# Tuning an antibody against a DUF5679 domain-containing protein

An arginine on one of the target's strands meets both chains of the starting antibody, which offer it a salt bridge, hydrogen bonds and an aromatic ring. The target is a DUF5679 domain-containing protein, possibly just one domain of it. All structures and binding changes here come from computation, and none is measured.

Target sequence: MNEPTPSGPAPTQPSPVMGYCVKCREKRTMKDAKEVTMPGKGGERRAMKGVCEKCGTGMYRILGKK

Starting antibody Fv: VH: EVQLQQSGTVLARPGASVKMSCKASGYFFALYEMHWVKQRPGQGLEWIGTIIAFNSYLSYNQKFKGKAKLTAVTSASTAYMEVSSLTNEDSAVYYCTRMLTSEEDDEDYWGQGTSVTVSS VL: DVLMTQTPLSLPVSLGDQASISCRSSQSVLNSNGNTLLEWYLQKPGQSPKLLIYKASNRYSGVPDRFSGSGSGTDFTLKISRVEAEDLGVYYCFQSRRGFTFGGGTKLEIK

Predicted structure:
């Protein structure tokens, strides 16, 4: 008798964070993306900070307010 | 009301260095490429290099490596360019510019230029 | 290094003429997202350059619709359907795909 196939939770797949890579000159997936807060004259701005998946160059993407 | 305000006219001797500034206002200075462009009298535009303050990204035209040095001070929203070992060929107007370079950037701004004259 | 060759060097016109300026790159300026990284600037006498066209064919905000950009691969054209006095000056193409390079400029001037 074959054992029932174990069921585990489906992998959670976060949406990729895309940014513009200034070295590659195109949009790339941001590796090691984390949310940060930047101080500014108009108040704090939320952003994603990480690195280009291909070349490792630091990347930023400003998050808009909803 | 973005502004790029460049430092004033420079009269310099051969062999000296000049450090000029570009003060930005009206946007998040550290996140955008700041480019520098040279224009000799009666001549075309020549790209020198770019800097992004937040990640210390630097890219130079090979012609200007060792001639120009780009820096930035985020707390002052100011980019700098130093041109060393001046000769008559360095006499030019130098522009700083936030060029439209990405899909998330929708604005293009230029400073008024800094005139440098090198005379013996 | 990507070379940008503009022709003609000088373009004399009468007001109301159509003008056509050519720019050729030594390599493709298309990125892998499908964007052509080619811009056109106008520099009027005594002024900083101003952006006219980006991504080969998109008019920048505030640019009149008499300006149009076209081309792909390595051959690009800026057209002005009816030249006005405010259009006189030097036009530059610019690529940002592989390094950053201006063309040599085209002076639009009155005959």
């Amino acid at each position: 008798m074959n054992e029932p196939t174990p069921s585990g939770p489906a992998p959670t797949q976060p949406s990729p964070v895309m940014g513009y890579c200034v070295k590659c000159r195109e949009k790339r997936t941001m590796k090691d993306a984390k949310e940060v807060t930047m101080p500014g004259k108009g108040g704090e701005r939320r952003a994603m900070k990480g690195v280009c998946e291909k070349c490792g160059t630091g990347m930023y993407r400003i998050l808009g307010k909803k | 009301e973005v502004q790029l305000q460049q430092s004033g006219t420079v009269l310099a001797r051969p062999g000296a260095s000049v450090k000029m500034s570009c003060k930005a206002s009206g946007y998040f200075f550290a996140l955008y490429e700041m480019h520098w462009v040279k224009q000799r009298p009666g001549q075309g535009l020549e790209w020198i290099g770019t800097i992004i303050a937040f990640n210390s990204y630097l890219s130079y035209n090979q012609k200007f490596k060792g001639k120009a040095k780009l820096t930035a001070v985020t707390s002052a929203s100011t980019a700098y360019m130093e041109v060393s070992s001046l000769t008559n060929e360095d006499s030019a107007v130098y522009y700083c510019t936030r060029m439209l370079t990405s899909e998330e950037d929708d604005e293009d701004y230029w400073g008024q230029g800094t005139s440098v004259t090198v005379s013996s | 290094d990507v070379l940008m060759t503009q022709t003609p060097l000088s373009l004399p016109v009468s007001l109301g003429d159509q003008a056509s300026i050519s720019c050729r790159s030594s390599q493709s300026v298309l990125n892998s997202n499908g964007n052509t990284l080619l811009e056109w600037y106008l520099q009027k006498p005594g002024q900083s350059p101003k952006l006219l066209i980006y991504k080969a064919s998109n008019r920048y905000s505030g640019v009149p619709d008499r300006f149009s950009g076209s081309g792909s691969g390595t051959d690009f054209t800026l057209k002005i359907s009816r030249v006005e006095a405010e259009d006189l000056g030097v036009y530059y193409c610019f690529q940002s795909r592989r390094g950053f390079t201006f063309g040599g400029g085209t002076k639009l001037e009155i005959k």

The arginine is target R25. Antibody residues are marked HC (heavy chain) or LC (light chain) and numbered sequentially along each chain. Each trial mutates the parent, meaning the best design so far.

## Trial 1: LC R to Q at position 97 and F to Y at position 100

In CDR-L3, LC R97 forms a salt bridge with target E26 and hydrogen-bonds to the backbone of target C24. LC F100 packs against target R25. Predicted binding after these mutations is sharply reduced. The model cannot place the variant reliably, so neither mutation can be singled out.

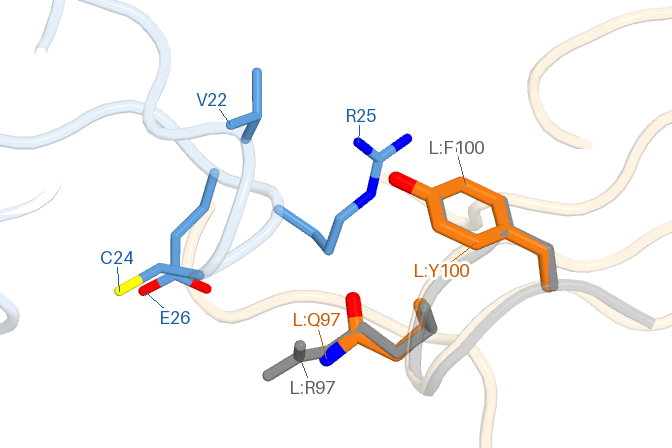
LC R to Q at position 97 and F to Y at position 100, overlaid on the parent's pose near target C24, R25 and E26, with old side chains gray, new ones orange and target residues blue. The close-ups each come from a single predicted structure, whose polar contacts are dashed; the text follows the consensus of the predictions, so the two can differ.

## Trial 2: LC L to W at position 37 and R to Q at position 97

LC L37, in CDR-L1, only grazes target R25, while LC R97 holds target C24 and E26. With this pair, modelled binding suffers badly. Again no dependable pose emerges. The shared glutamine is a suspect, although the bulky tryptophan could also contribute.

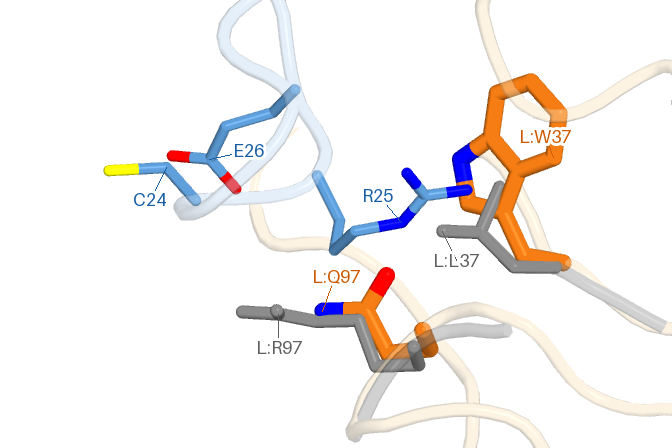
LC L to W at position 37 and R to Q at position 97, overlaid on the parent's pose near target C24, R25 and E26.

## Trial 3: HC Y to E at position 57

HC Y57, in CDR-H2, lies against target V22, K23 and T57. The variant is predicted to bind far more loosely than the parent. Its pose is uncertain, but glutamate probably cannot replace a broad ring on these side chains, even with a lysine nearby.

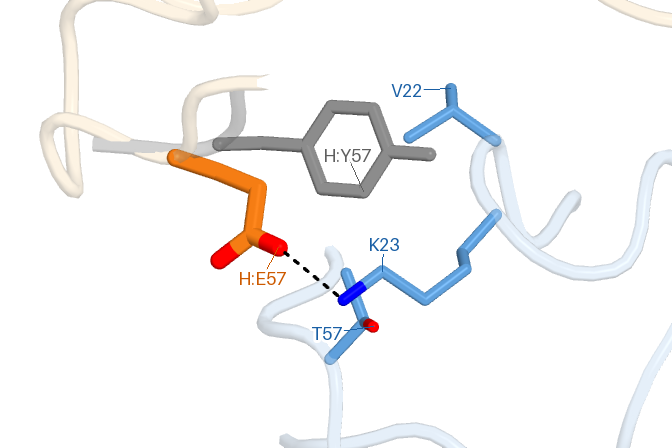
HC Y to E at position 57, with target V22, K23 and T57.

## Trial 4: LC S to G at position 32

LC S32, in CDR-L1, hydrogen-bonds to target E26 through both backbone and side chain. The mutation is expected to improve binding, and the variant becomes the parent. Glycine keeps only the backbone bond, and HC Y57 loses touch with target K23. The contacts do not explain the gain; glycine's flexibility may let the loop settle more comfortably.

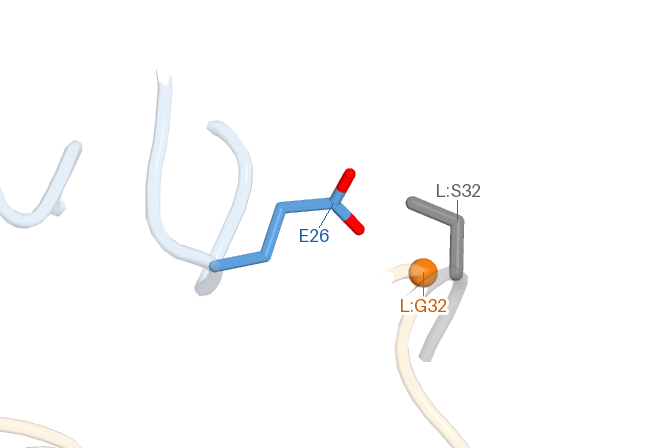
LC S to G at position 32, with target E26.

## Trial 5: LC L to F at position 37

LC L37 sits at the fringe of target R25. I read the prediction as a loss for binding. The ring merely brushes target Y20 and R25. HC Y57 regains target K23, but HC L31 loses a backbone hydrogen bond to target Y60, so the added bulk may shift the whole fit.

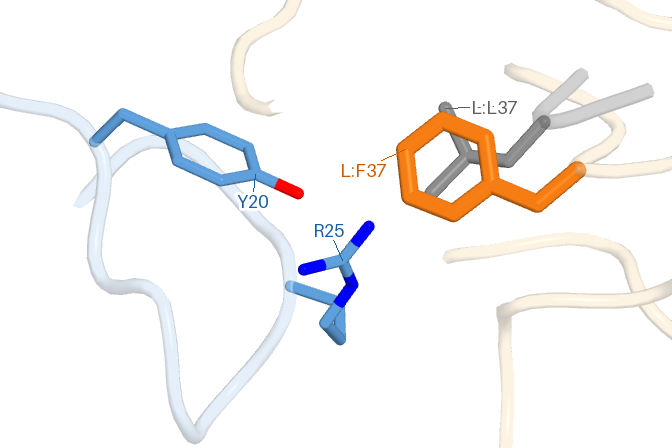
LC L to F at position 37, with target Y20 and R25.

## Trial 6: HC G to S at position 26 and Y to L at position 27

In CDR-H1, the backbone of HC G26 hydrogen-bonds to target K41, and HC Y27 has no lasting contact. Computed binding is essentially unchanged, so the parent stays. The bond disappears, while the leucine packs on target K41 and HC T101 gains a backbone bond to target R25. These changes may cancel.

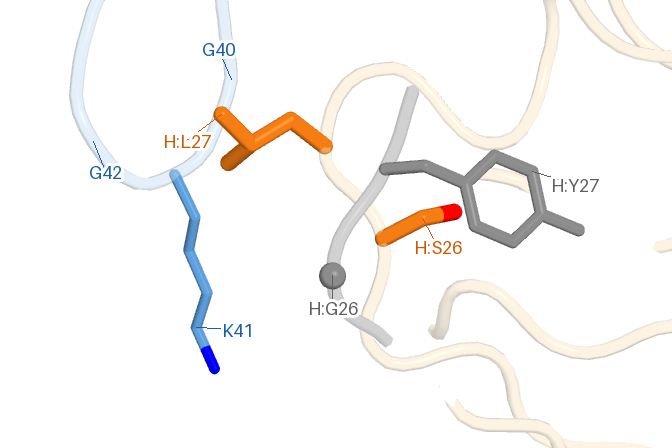
HC G to S at position 26 and Y to L at position 27, with target G40, K41 and G42.

## Trial 7: HC L to P at position 31 and S to K at position 102

HC L31 packs on target M38, Y60 and I62, with a backbone bond to that tyrosine. HC S102, in CDR-H3, rests on target Y20. Here predicted binding improves, and both mutations are carried forward.

Proline keeps only target M38 and I62, and the lysine finds no steady partner. HC N55 loses its bond to target G58, and HC K23 approaches the like-charged target K41. None of this explains the gain, which cannot be assigned to either mutation.

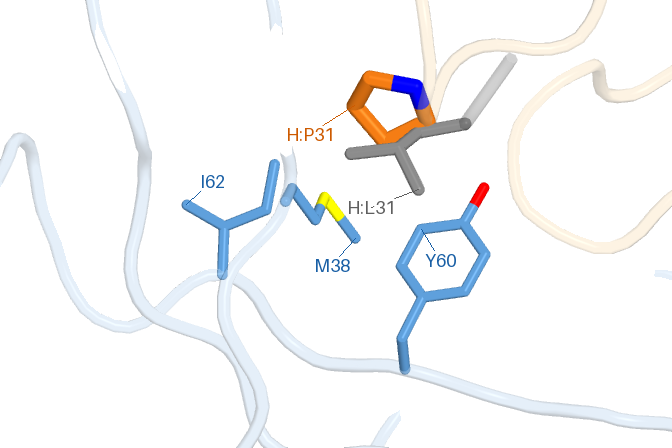
HC L to P at position 31, with target M38, Y60 and I62.

## Trial 8: HC E to D at position 33 and F to W at position 54

HC E33 packs on target V22 and forms a salt bridge with target R25. HC F54 lies against target M38, K49 and Y60. The model makes this variant a much looser binder than the parent. Aspartate keeps the bridge but loses target V22, while tryptophan adds target V36. The shorter acid or the larger ring may strain the fit.

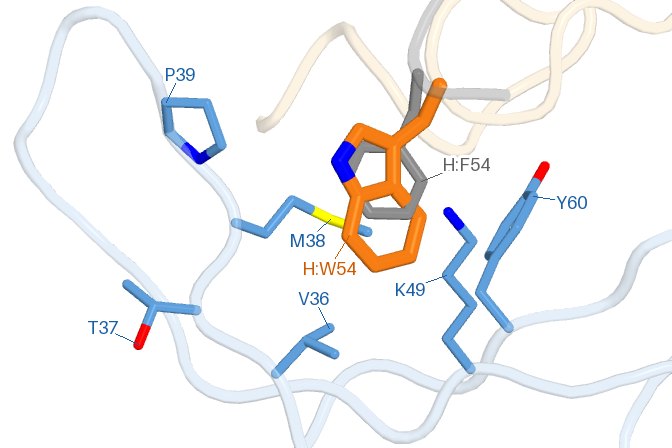
HC F to W at position 54, with target V36, M38, K49 and Y60.

## Trial 9: LC G to S at position 32 and Y to D at position 60

LC G32 has its backbone bond to target E26, and LC Y60, in CDR-L2, makes no steady contact. The pair is expected to weaken binding greatly. Serine restores its side-chain bond, aspartate finds no partner, and HC E103 leaves target Y20. The result agrees with trial 4, though the aspartate may share the blame.

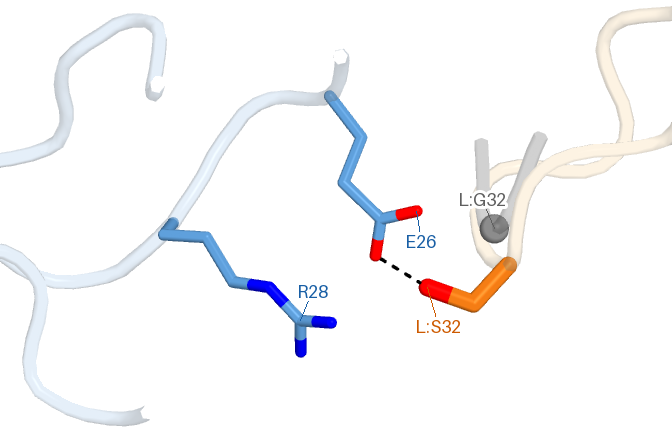
LC G to S at position 32, with target E26 and R28.

## Trial 10: LC G to L at position 32

LC G32 meets target E26 through its backbone alone. As modelled, this mutation is a loss for binding. Leucine keeps the bond and adds packing on the glutamate. With both a polar and a nonpolar side chain trailing glycine, backbone freedom may matter more here than contact.

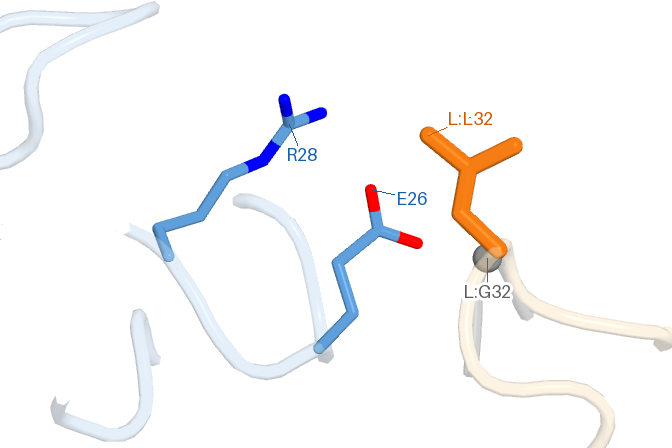
LC G to L at position 32, with target E26 and R28.

## Trial 11: HC T to P at position 101 and LC F to Y at position 100

HC T101 skims target R25, and LC F100 packs against it. Predicted binding after these mutations is reduced. Proline packs on target Y20 and tyrosine adds a hydrogen bond to target R25, but LC N33 stops packing on target E26. A stiffer CDR-H3 or the cost of burying a hydroxyl could be responsible.

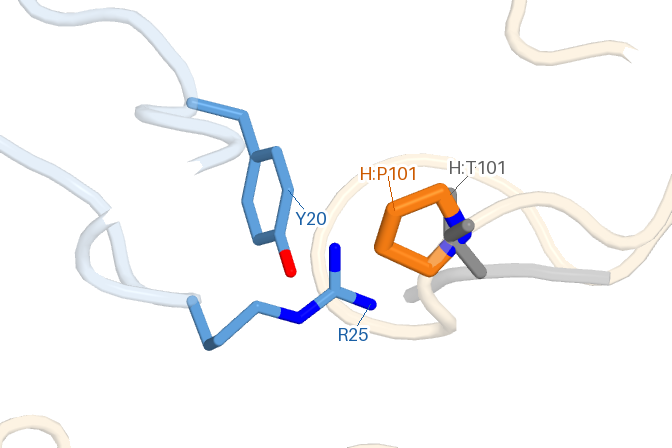
HC T to P at position 101, with target Y20 and R25.

## Trial 12: LC R to Y at position 97

LC R97 bonds to the backbone of target C24 and pairs with target E26. With tyrosine, computed binding is about the same, and the parent is kept. Both polar links give way to packing on target R25. The salt bridge therefore seems replaceable, perhaps because a ring offers compensation that glutamine does not.

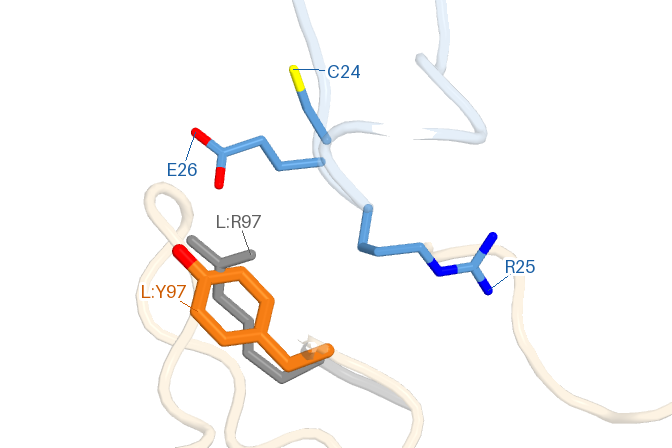
LC R to Y at position 97, with target C24, R25 and E26.

## Trial 13: HC F to I at position 54 and LC N to A at position 31

HC F54 covers target M38, K49 and Y60. LC N31 hydrogen-bonds to the backbone of target R25 and packs on target E26. Binding is predicted to be far looser than the parent's. No reliable pose is found. Losing either the ring or the amide could plausibly unsettle the complex.

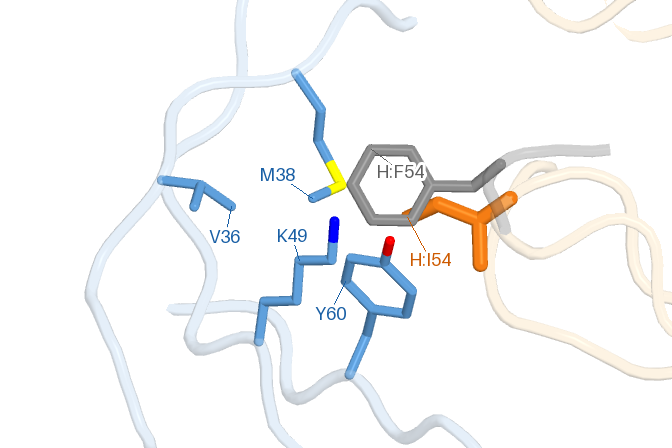
HC F to I at position 54, with target V36, M38, K49 and Y60.

## Trial 14: HC N to V at position 55

HC N55, in CDR-H2, currently packs on target Y60. The mutation is expected to weaken binding. Valine packs on target G58 and M59 instead, and HC F54 reaches target V36. Its branched side chain may suit the loop poorly, and it cannot make the bond to target G58 that asparagine forms in some designs.

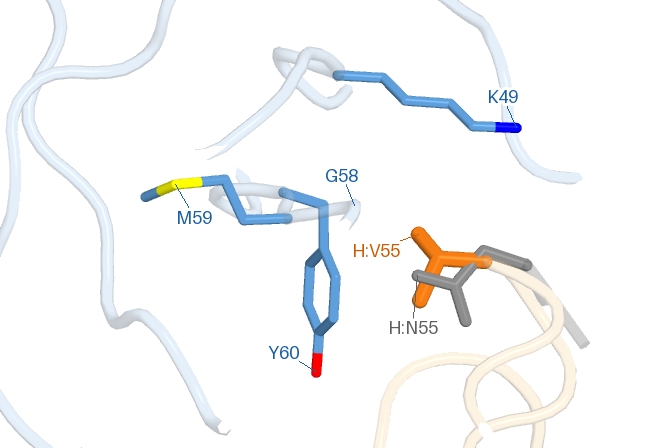
HC N to V at position 55, with target K49, G58, M59 and Y60.

## Trial 15: HC P to L at position 31 and LC N to K at position 33

HC P31 touches target M38 and I62. LC N33 packs on target E26 and hydrogen-bonds to the backbone of target K27. I take the prediction as a heavy loss for binding. Leucine regains target Y60, but lysine drops the bond, and HC F28 leaves target M38 and P39. The missing bond is a plausible but unproven cause.

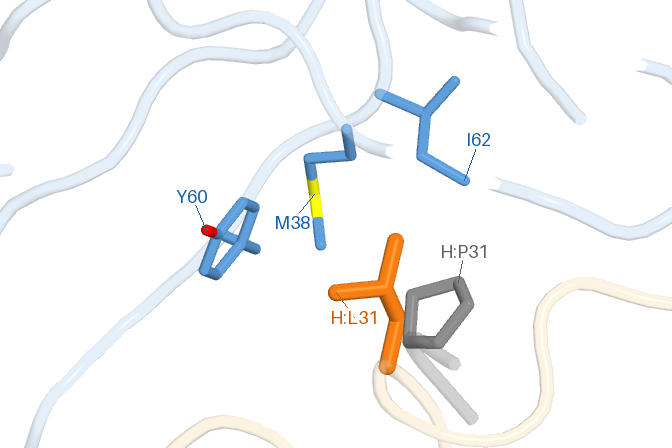
HC P to L at position 31, with target M38, Y60 and I62.

## Trial 16: HC P to L at position 31 and LC G to S at position 32

HC P31 rests on target M38 and I62, and LC G32 bonds to target E26. Modelled binding after these reversions is greatly reduced. Both restored side chains add contacts, while HC F28 loses target M38 and HC E103 loses target Y20. Giving up glycine again coincides with a decline, though leucine may contribute.

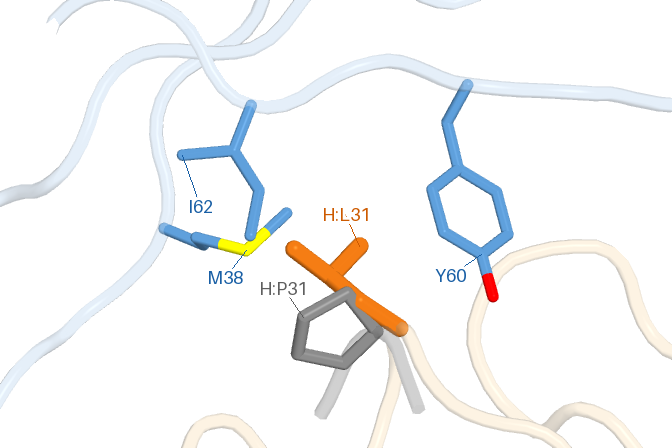
HC P to L at position 31, with target M38, Y60 and I62.

## Trial 17: HC P to L at position 31 and I to M at position 52

HC P31 packs on target M38 and I62, and HC I52, in CDR-H2, on target V22. With this pair, predicted binding improves, and the variant becomes the parent.

Leucine now packs on target Y60 and makes a backbone bond to it, while methionine keeps target V22. HC F54 spreads onto target G58 and M59, HC N55 regains its bond to target G58, and HC K23 leaves target K41, though HC F28 sheds some packing. Flexible methionine may help CDR-H2 settle, but it is never tested alone.

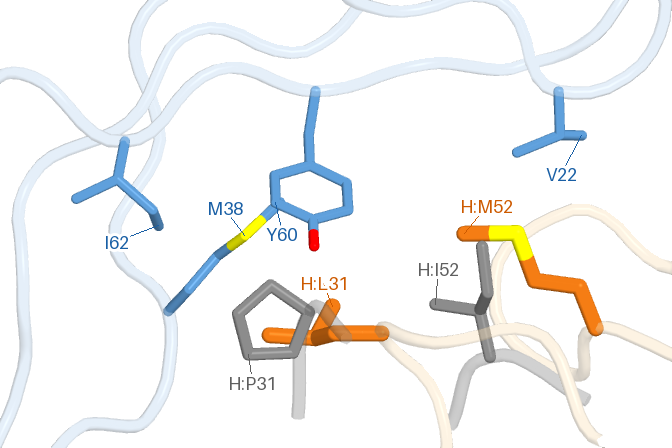
HC P to L at position 31 and I to M at position 52, with target V22, M38, Y60 and I62.

## The resulting design

The trial 17 variant is the best overall, predicted to bind far better than the start, with a confidently modelled interface. It carries LC S to G at position 32, HC I to M at position 52 and HC S to K at position 102.

Final sequence: VH: EVQLQQSGTVLARPGASVKMSCKASGYFFALYEMHWVKQRPGQGLEWIGTIMAFNSYLSYNQKFKGKAKLTAVTSASTAYMEVSSLTNEDSAVYYCTRMLTKEEDDEDYWGQGTSVTVSS VL: DVLMTQTPLSLPVSLGDQASISCRSSQSVLNGNGNTLLEWYLQKPGQSPKLLIYKASNRYSGVPDRFSGSGSGTDFTLKISRVEAEDLGVYYCFQSRRGFTFGGGTKLEIK

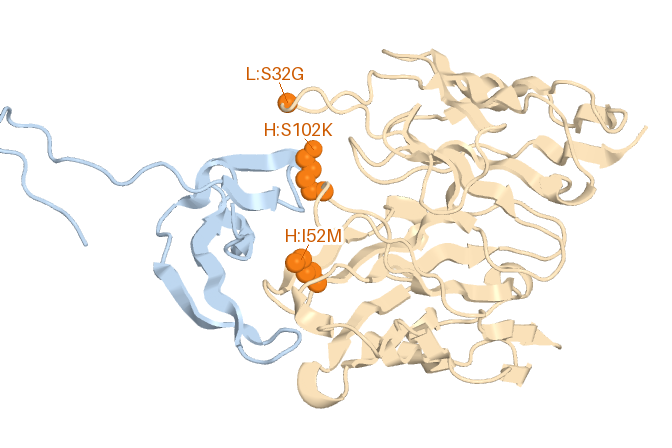
The whole final complex, with the target pale blue, the antibody pale orange and side chains that differ from the start as orange spheres.

## What this target wants

Around target R25 to K27, the predictions favor acids at HC 33 and 103 to meet the positive charges, phenylalanine at LC 100, and asparagines at LC 31 and 33 to bond with the backbone. These rest on modelled contacts and paired mutations. Single mutations support glycine at LC 32 and either arginine or tyrosine at LC 97.

Against target V22 and K23, they favor tyrosine at HC 57, with methionine at HC 52 in the best design. Around target M38, K49 and G58 to Y60, they favor phenylalanine at HC 54 and asparagine at HC 55. Leucine or proline can serve at HC 31, depending on the accompanying mutations.

The predictions argue against glutamate at HC 57, valine at HC 55, serine or leucine at LC 32, aromatic bulk at LC 37 and, less certainly, glutamine at LC 97. On this target, an added contact alone is a poor guide to better predicted binding.